# Tuning a minibinder against Thiomonas cytochrome c

The target is cytochrome c from Thiomonas.

Target sequence: MTLLKSLSLTVAGVLFTVGMAQAAPSAAISAKFGVCFACHGVDGHAILPTYPNLAGQNKDYLVQTLREFRDGKRPNDVMGPMAKPLSNNDIDEVAMYFADIKPGKK

Starting binder: PSKEEKLKQLEEMRKILTKDIKKQVKKLREERKKQGLGDEDDKKELERLLEDHLKKMNEAFDIQFELVLNQ

Structure prediction before any mutation:
């Protein structure tokens, strides 16, 4: 008879600890790069199939591409304006964020 | 850049993304119609997807506007 009471308490405790393993970005990252996440996702999985996924891409490629968008060397009517206000430090930081996301996990 | 210039840049970026998100959902809907997938249930799903994405985009820009306004 006592086993049923123990099971009920265990289930309640497990539900609070079995959250999604996907870590949320810090408040600072969300505030700085929230516009990026609106299309590319906080997990680097794009919101629409017409936008590229960024999760796990090479950091150096992301840096180069973002600089090219910002500087007009890679023309794009959407990504150019989105990259325009980014400093070199911002570009390094957001590229590292997406590159460090493990591919195949959401 | 001044506070006013930052706010103007953010508003222009919001307009560009709003226009592009609507354009991409429209293209997606037209492509799915060509594939025989454009029934009423598909249309409603894409409308909900559009609304959700615009809401998330606007929330992100609202945070950016507040950060600039509070500096």

All structures and outcomes here come from computational predictions assessed at the interface, not from measurements.

## The two binder helices

His53Ser+Ala60Gly is a poorer predicted binder than the starting design, our first reference. In the binder's second helix, Ser53 still packs against target Ile47 and Leu48 and adds a hydrogen bond to the Ile47 backbone. Gly60, however, gives up alanine's contacts with target Gly34 and Val35, and binder Ile63 and Gln64 lose hold of target Ala31. The new bond apparently cannot offset this loosening.

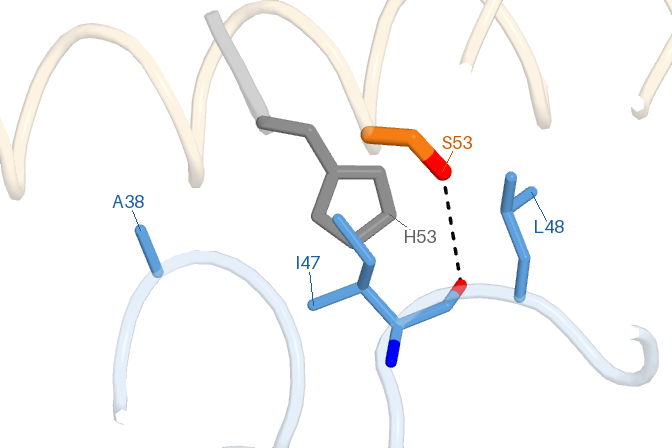
His53Ser near target Ala38, Ile47 and Leu48, with the old side chain gray, the new one orange and target residues blue. Throughout, dashed lines are the polar contacts of just the one model drawn; only those that persist from model to model count as bonds in the text.

Gln9Leu+Gln24Asp+Met57Ser brings a large predicted loss, with no reliable placement on the target. In the reference, Gln9 rests on target Pro85, Met57 on target Ala38, and Gln24 hydrogen-bonds to target Thr50 while lying against Tyr51. Shorter, charged aspartate may be unable to replace that glutamine, though any of the three mutations could be responsible.

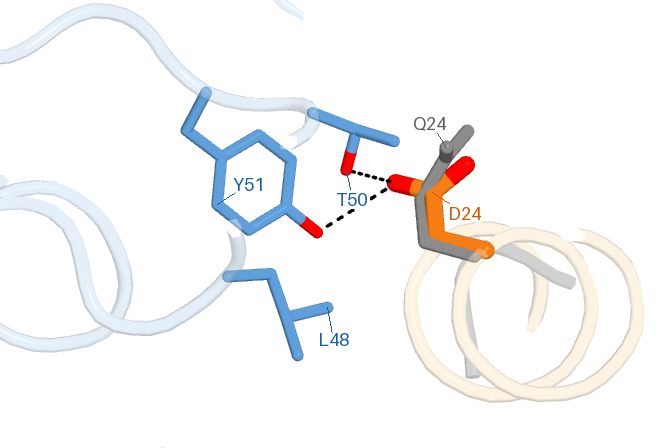
Gln24Asp beside target Leu48, Thr50 and Tyr51.

Ile21Leu+Gln24Ile is also a far poorer predicted binder, and its position is uncertain. In the first helix, Ile21 only grazes target Cys39 and Tyr51, whereas Gln24 supplies a hydrogen bond that an isoleucine side chain cannot make. Suspicion again falls on position 24.

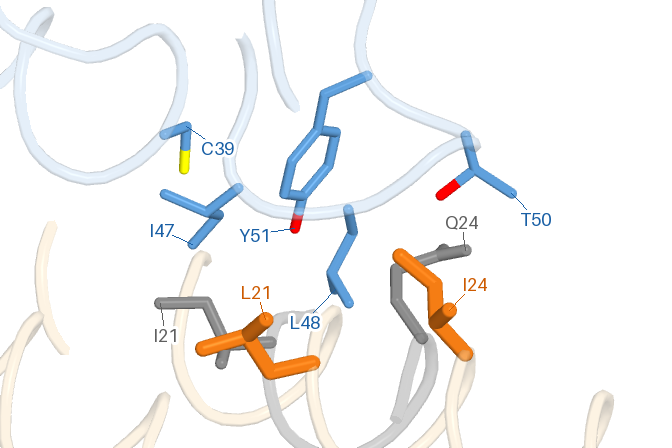
Gln24Ile and Ile21Leu near target Cys39, Ile47, Leu48, Thr50 and Tyr51.

For Ile16Thr+Gln64Phe+Leu67Trp, the predicted loss is large and no trustworthy complex emerges. Threonine offers less nonpolar surface where Ile16 covers target Val78, Pro81 and Met82. Phenylalanine cannot reproduce Gln64's hydrogen bond to the target Ala31 backbone, and tryptophan may be too bulky where Leu67 meets that same alanine.

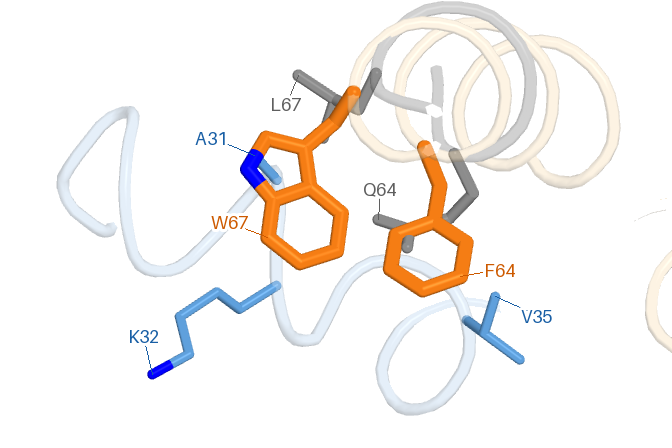
Gln64Phe and Leu67Trp, overlaid on the reference pose, near target Ala31, Lys32 and Val35.

## Around target Val78 to Pro85

Gln9Phe+Asp20Gly gives a much poorer predicted binder that finds no convincing fit. A ring replaces the glutamine on target Pro85, while glycine removes the side chain that hydrogen-bonds to target Tyr51 and touches Val78. Glycine may also destabilize the middle of the first helix.

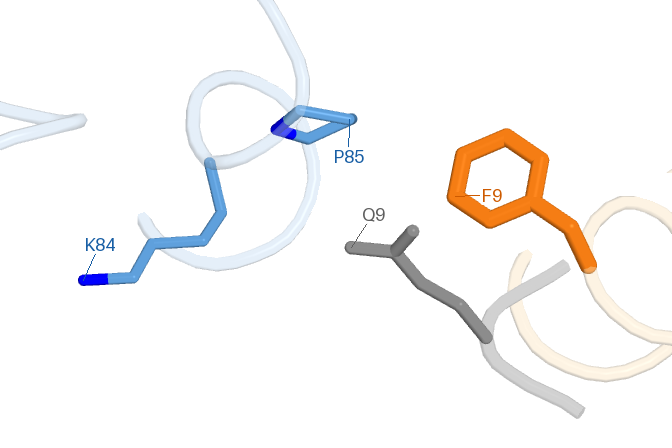
Gln9Phe beside target Lys84 and Pro85.

A large predicted loss follows Asp20Trp+His53Leu+Ala60Ser, again without a dependable pose. Tryptophan may crowd the space between target Tyr51 and Val78. The mutant also removes the histidine ring from target Ile47 and Leu48 and puts a hydroxyl near target Gly34 and Val35, so the cause is unresolved.

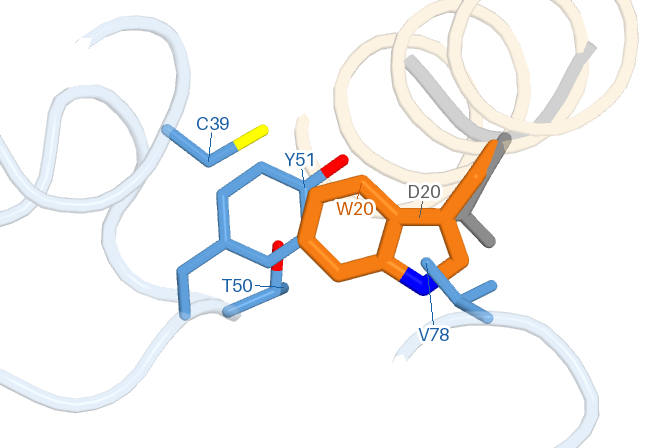
Asp20Trp, overlaid on the reference pose, near target Cys39, Thr50, Tyr51 and Val78.

Gln9Trp+Ala60Met+Phe61Leu is a predicted loss. Trp9 keeps the contact with target Pro85, reaches Met82 and hydrogen-bonds to the Pro81 backbone. Leu61 still meets target Val35, but Met60 retains only Gly34. Binder Met13 shifts from target Pro85 to Pro81, while binder Ile16 and Ile63 lose target Met82 and Ala31, respectively. The larger side chains seem to gain contacts at their neighbors' expense.

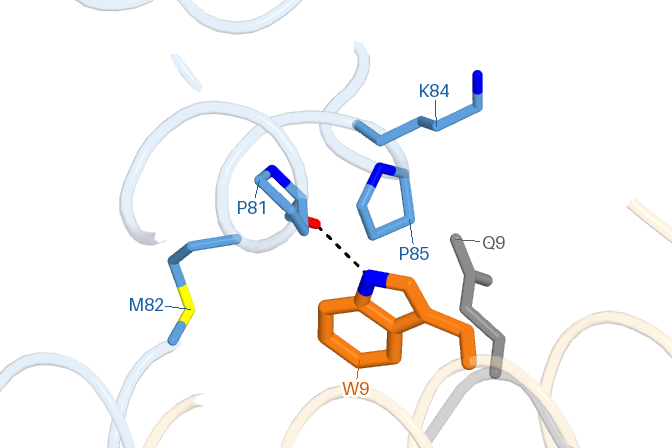
Gln9Trp against target Pro81, Met82, Lys84 and Pro85.

Met13Arg+Asp20His+Ala60Gly is a better predicted binder and becomes the reference. Arginine's long stem preserves methionine's packing on target Met82 and Pro85 and adds Pro81, whose backbone accepts a hydrogen bond from it. His20 stays on target Val78 but drops the bond to Tyr51, and Gly60 hardly contacts the target.

Elsewhere, binder His53 now bonds to Tyr51 and touches target Cys39, and binder Lys56 reaches target Ala38. Binder Gln9 leaves Pro85, and Ile16 leaves Met82. Gly60 appeared in an earlier loss, so its value may depend on its partners; no single mutation can take the credit.

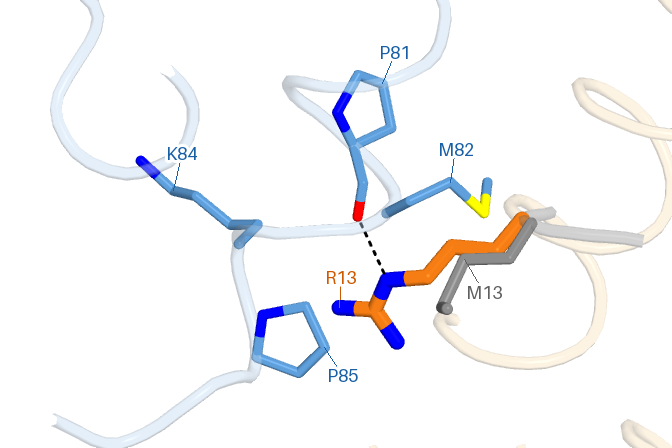
Met13Arg against target Pro81, Met82, Lys84 and Pro85.

With Arg13Tyr+His20Ser, the predicted loss is large. Tyr13 covers the same three target residues as arginine but lacks the bond to Pro81, and little Ser20 scarcely reaches target Val78. Both changes plausibly weaken the first helix's hold.

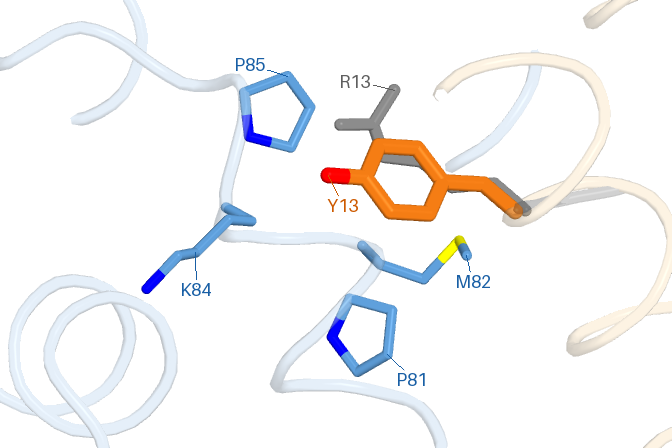
Arg13Tyr against target Pro81, Met82, Lys84 and Pro85.

## Along target Ala31 to Cys39

Gln9Ser+Met57Ala yields a predicted gain, and both mutations carry forward into the new reference. Position 9 has no stable target contact before or after, and position 57 only brushes target Val35 and Ala38 with either side chain. These contacts do not explain the gain, though trimming underused side chains may let the helices settle.

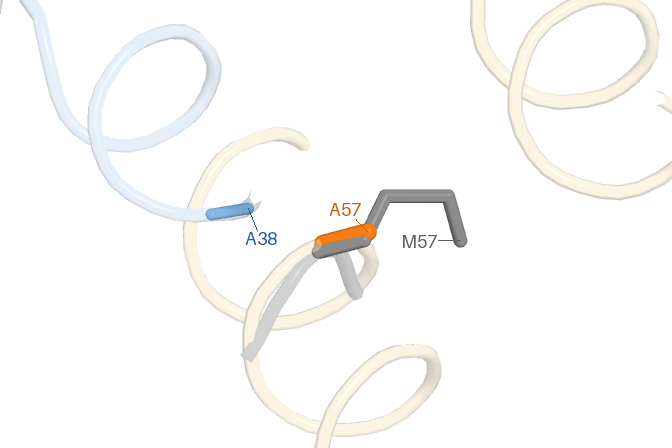
Met57Ala beside target Ala38.

His20Asn+Gln64Asp is a far poorer predicted binder. Asn20 maintains contact with target Val78, but Asp64 loses the bond to the target Ala31 backbone, and binder Lys56 leaves target Ala38. Aspartate is shorter than glutamine and has no side-chain hydrogen-bond donor, making position 64 a plausible cause.

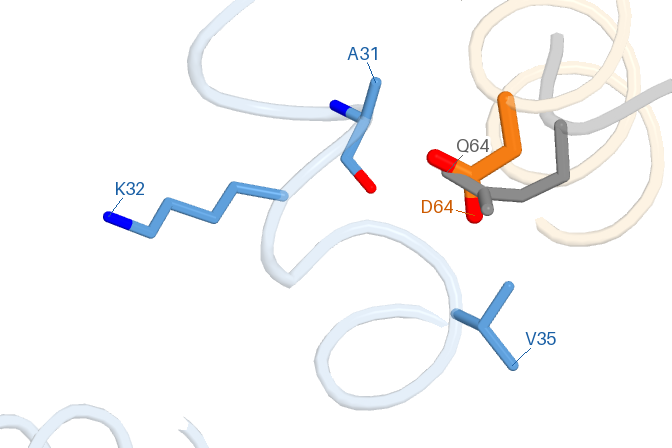
Gln64Asp near target Ala31, Lys32 and Val35.

His53Ser+Lys56Val leaves predicted binding about level, so the reference stays. His53 by now packs on target Cys39, Ile47, Leu48 and Tyr51 and bonds to both Tyr51 and the Ala38 backbone; serine keeps only the backbone bond. Compensation may come from Val56, which adds target Phe37 to its Ala38 contact, and from binder His20, which takes up Tyr51. Binder Ile21 also replaces Leu17 on Cys39.

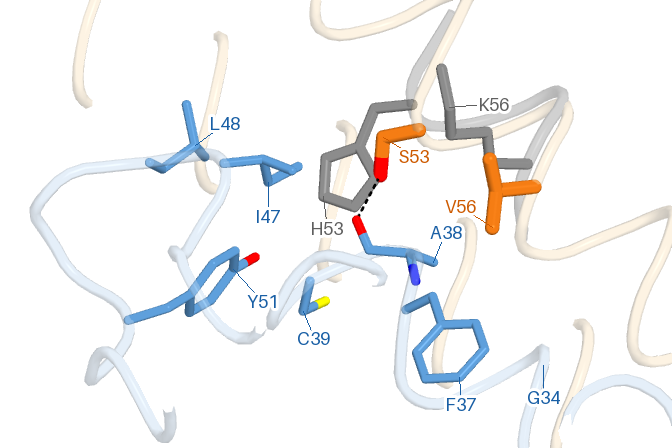
His53Ser and Lys56Val among target Gly34, Phe37, Ala38, Cys39, Ile47, Leu48 and Tyr51.

## The target's Leu48 loop and the flanking helix

Val25Phe+Leu28His produces a large predicted loss. Phe25 packs on target Leu48, which valine merely grazes, and His28 adds Leu48 to leucine's contact with target Pro49. Yet binder Leu49 loses Leu48, and binder Leu17 and His53 lose target Cys39. The two rings may displace existing packing, and polar histidine may suit this greasy loop less well than leucine.

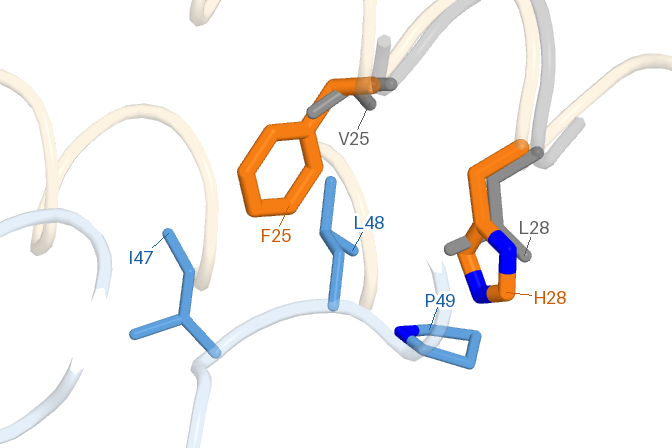
Leu28His and Val25Phe beside target Ile47, Leu48 and Pro49.

Val25Phe+Asp41Ala is a poorer predicted binder too. Position 41 makes no lasting target contact in either form. Phe25 again takes target Leu48 as binder Leu49 loses it, and Leu17 and His53 again part from target Cys39. The repetition suggests that phenylalanine drives the rearrangement.

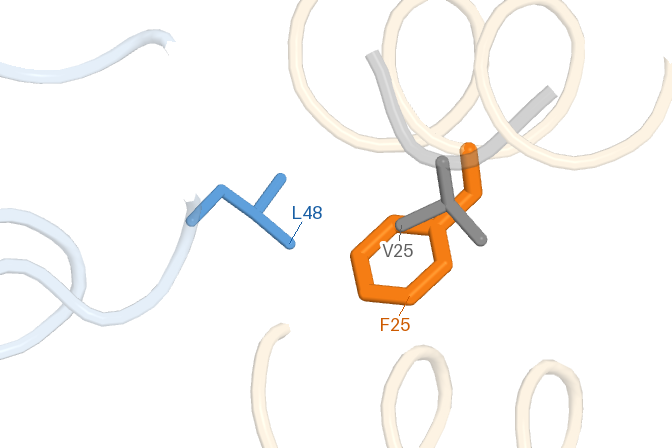
Val25Phe beside target Leu48.

The predicted loss is large for Val25Phe+Lys44Ala+Lys56Val. Val56 reaches target Phe37 as well as Ala38, and position 44 stays clear of the target. Here Phe25 only skims target Ile47 and Leu48, yet the same three contacts disappear, perhaps leaving a disruption with little in return.

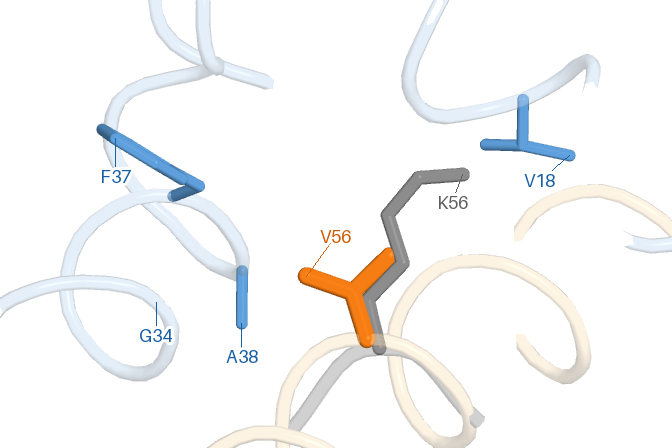
Lys56Val near target Gly34, Phe37 and Ala38, with the reference binder overlaid on the new pose.

Asp41Ala+Leu67Ala comes out as a predicted loss. Position 41 remains outside the interface, while Ala67 sits against target Ala31, which leucine only brushes. Binder Ile63 slides from Ala31 to target Ser30, Lys56 loses target Ala38, and Leu17 loses target Met82. New contacts from binder Ile16 to Met82 and Gln64 to target Lys32 apparently do not make up for this shift.

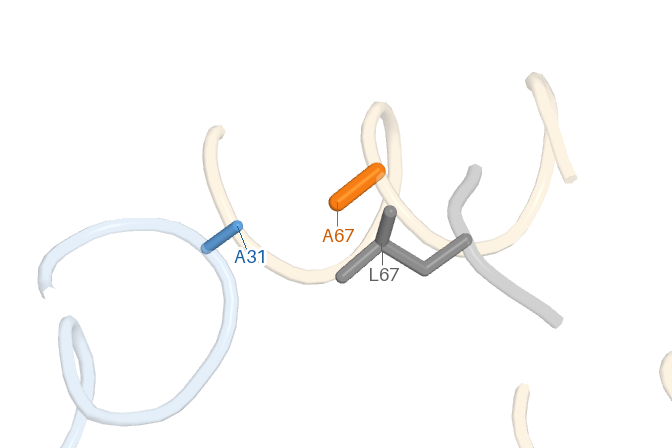
Leu67Ala beside target Ala31.

Val25Phe+His53Ser+Lys56Val shows no clear predicted change, and the reference is kept. As before, Ser53 retains only its bond to target Ala38, Val56 adds target Phe37, and binder His20 bonds to target Tyr51. Phe25 replaces binder Leu49 on target Leu48. Since His53Ser+Lys56Val fares similarly alone, Phe25 is about neutral here, and it may be easier to accommodate when position 53 is small.

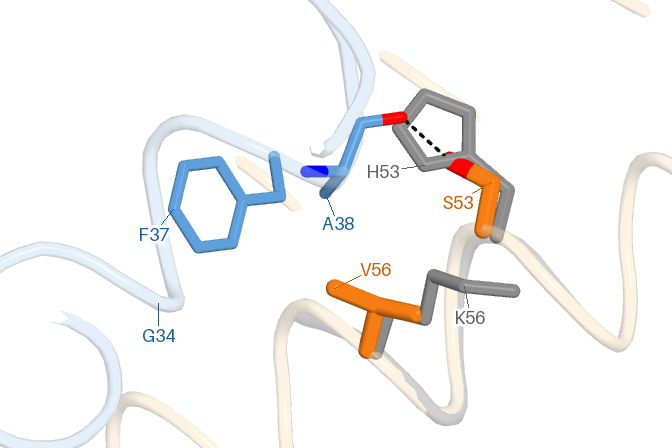
His53Ser and Lys56Val near target Gly34, Phe37 and Ala38, with the reference binder overlaid on the new pose.

Arg13Met+Leu49Ala+His53Gln is a poorer predicted binder. Met13 holds target Met82 and Pro85 but loses Pro81, and Ala49 nearly lets go of target Leu48. Gln53 preserves both of histidine's hydrogen bonds and its contacts with target Ile47 and Leu48, but no longer packs on Cys39 or Tyr51. With those bonds intact, thinner packing is the likelier explanation.

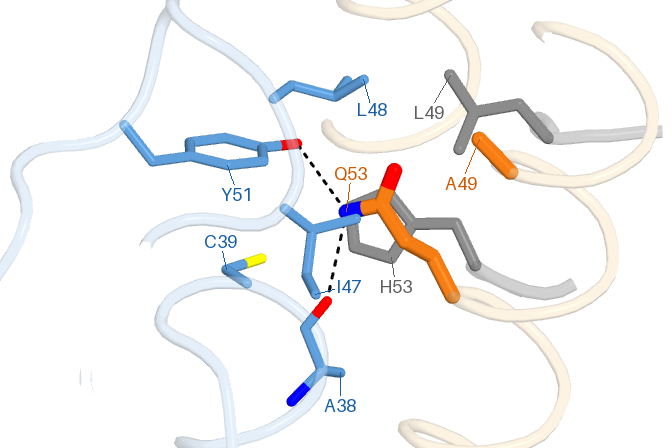
His53Gln and Leu49Ala among target Ala38, Cys39, Ile47, Leu48 and Tyr51.

## What this target wants from a binder

The best design carries Gln9Ser+Met13Arg+Asp20His+Met57Ala+Ala60Gly. It is a better predicted binder than the start, with a confidently modelled interface.

Final binder: PSKEEKLKSLEERRKILTKHIKKQVKKLREERKKQGLGDEDDKKELERLLEDHLKKANEGFDIQFELVLNQ

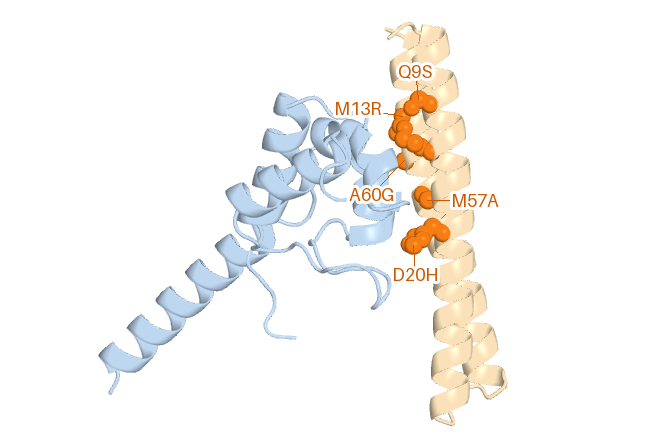
The final complex, with the target pale blue, the binder pale orange and side chains that differ from the start as orange spheres.

On the binder's first helix, the predictions favor a long side chain at 13 across target Pro81, Met82 and Pro85. Arg13 keeps this packing in the final model, although its hydrogen bond does not persist. Nonpolar Ile16 and Leu17 support it, His20 rests on target Val78, and Leu28 covers target Pro49.

On the second helix, they favor Leu49 on target Leu48, Phe61 on target Val35 and Ile63 on target Ala31. His53 both packs and hydrogen-bonds between target Ala38 and Tyr51, with Lys56 also on Ala38, though serine at 53 with valine at 56 does about as well. Small residues suit binder positions 9, 57 and 60 in this combination.

The predictions argue against replacing binder Gln24 or Gln64, which hydrogen-bond to target Thr50 and the Ala31 backbone: every mutant lacking either shows a large predicted loss. They also discourage added aromatic bulk at 9, 13 and 20, and at 25 while His53 is present. Because mutations come in groups, these preferences remain inferences, but they suggest judging each new contact by what its neighbors give up.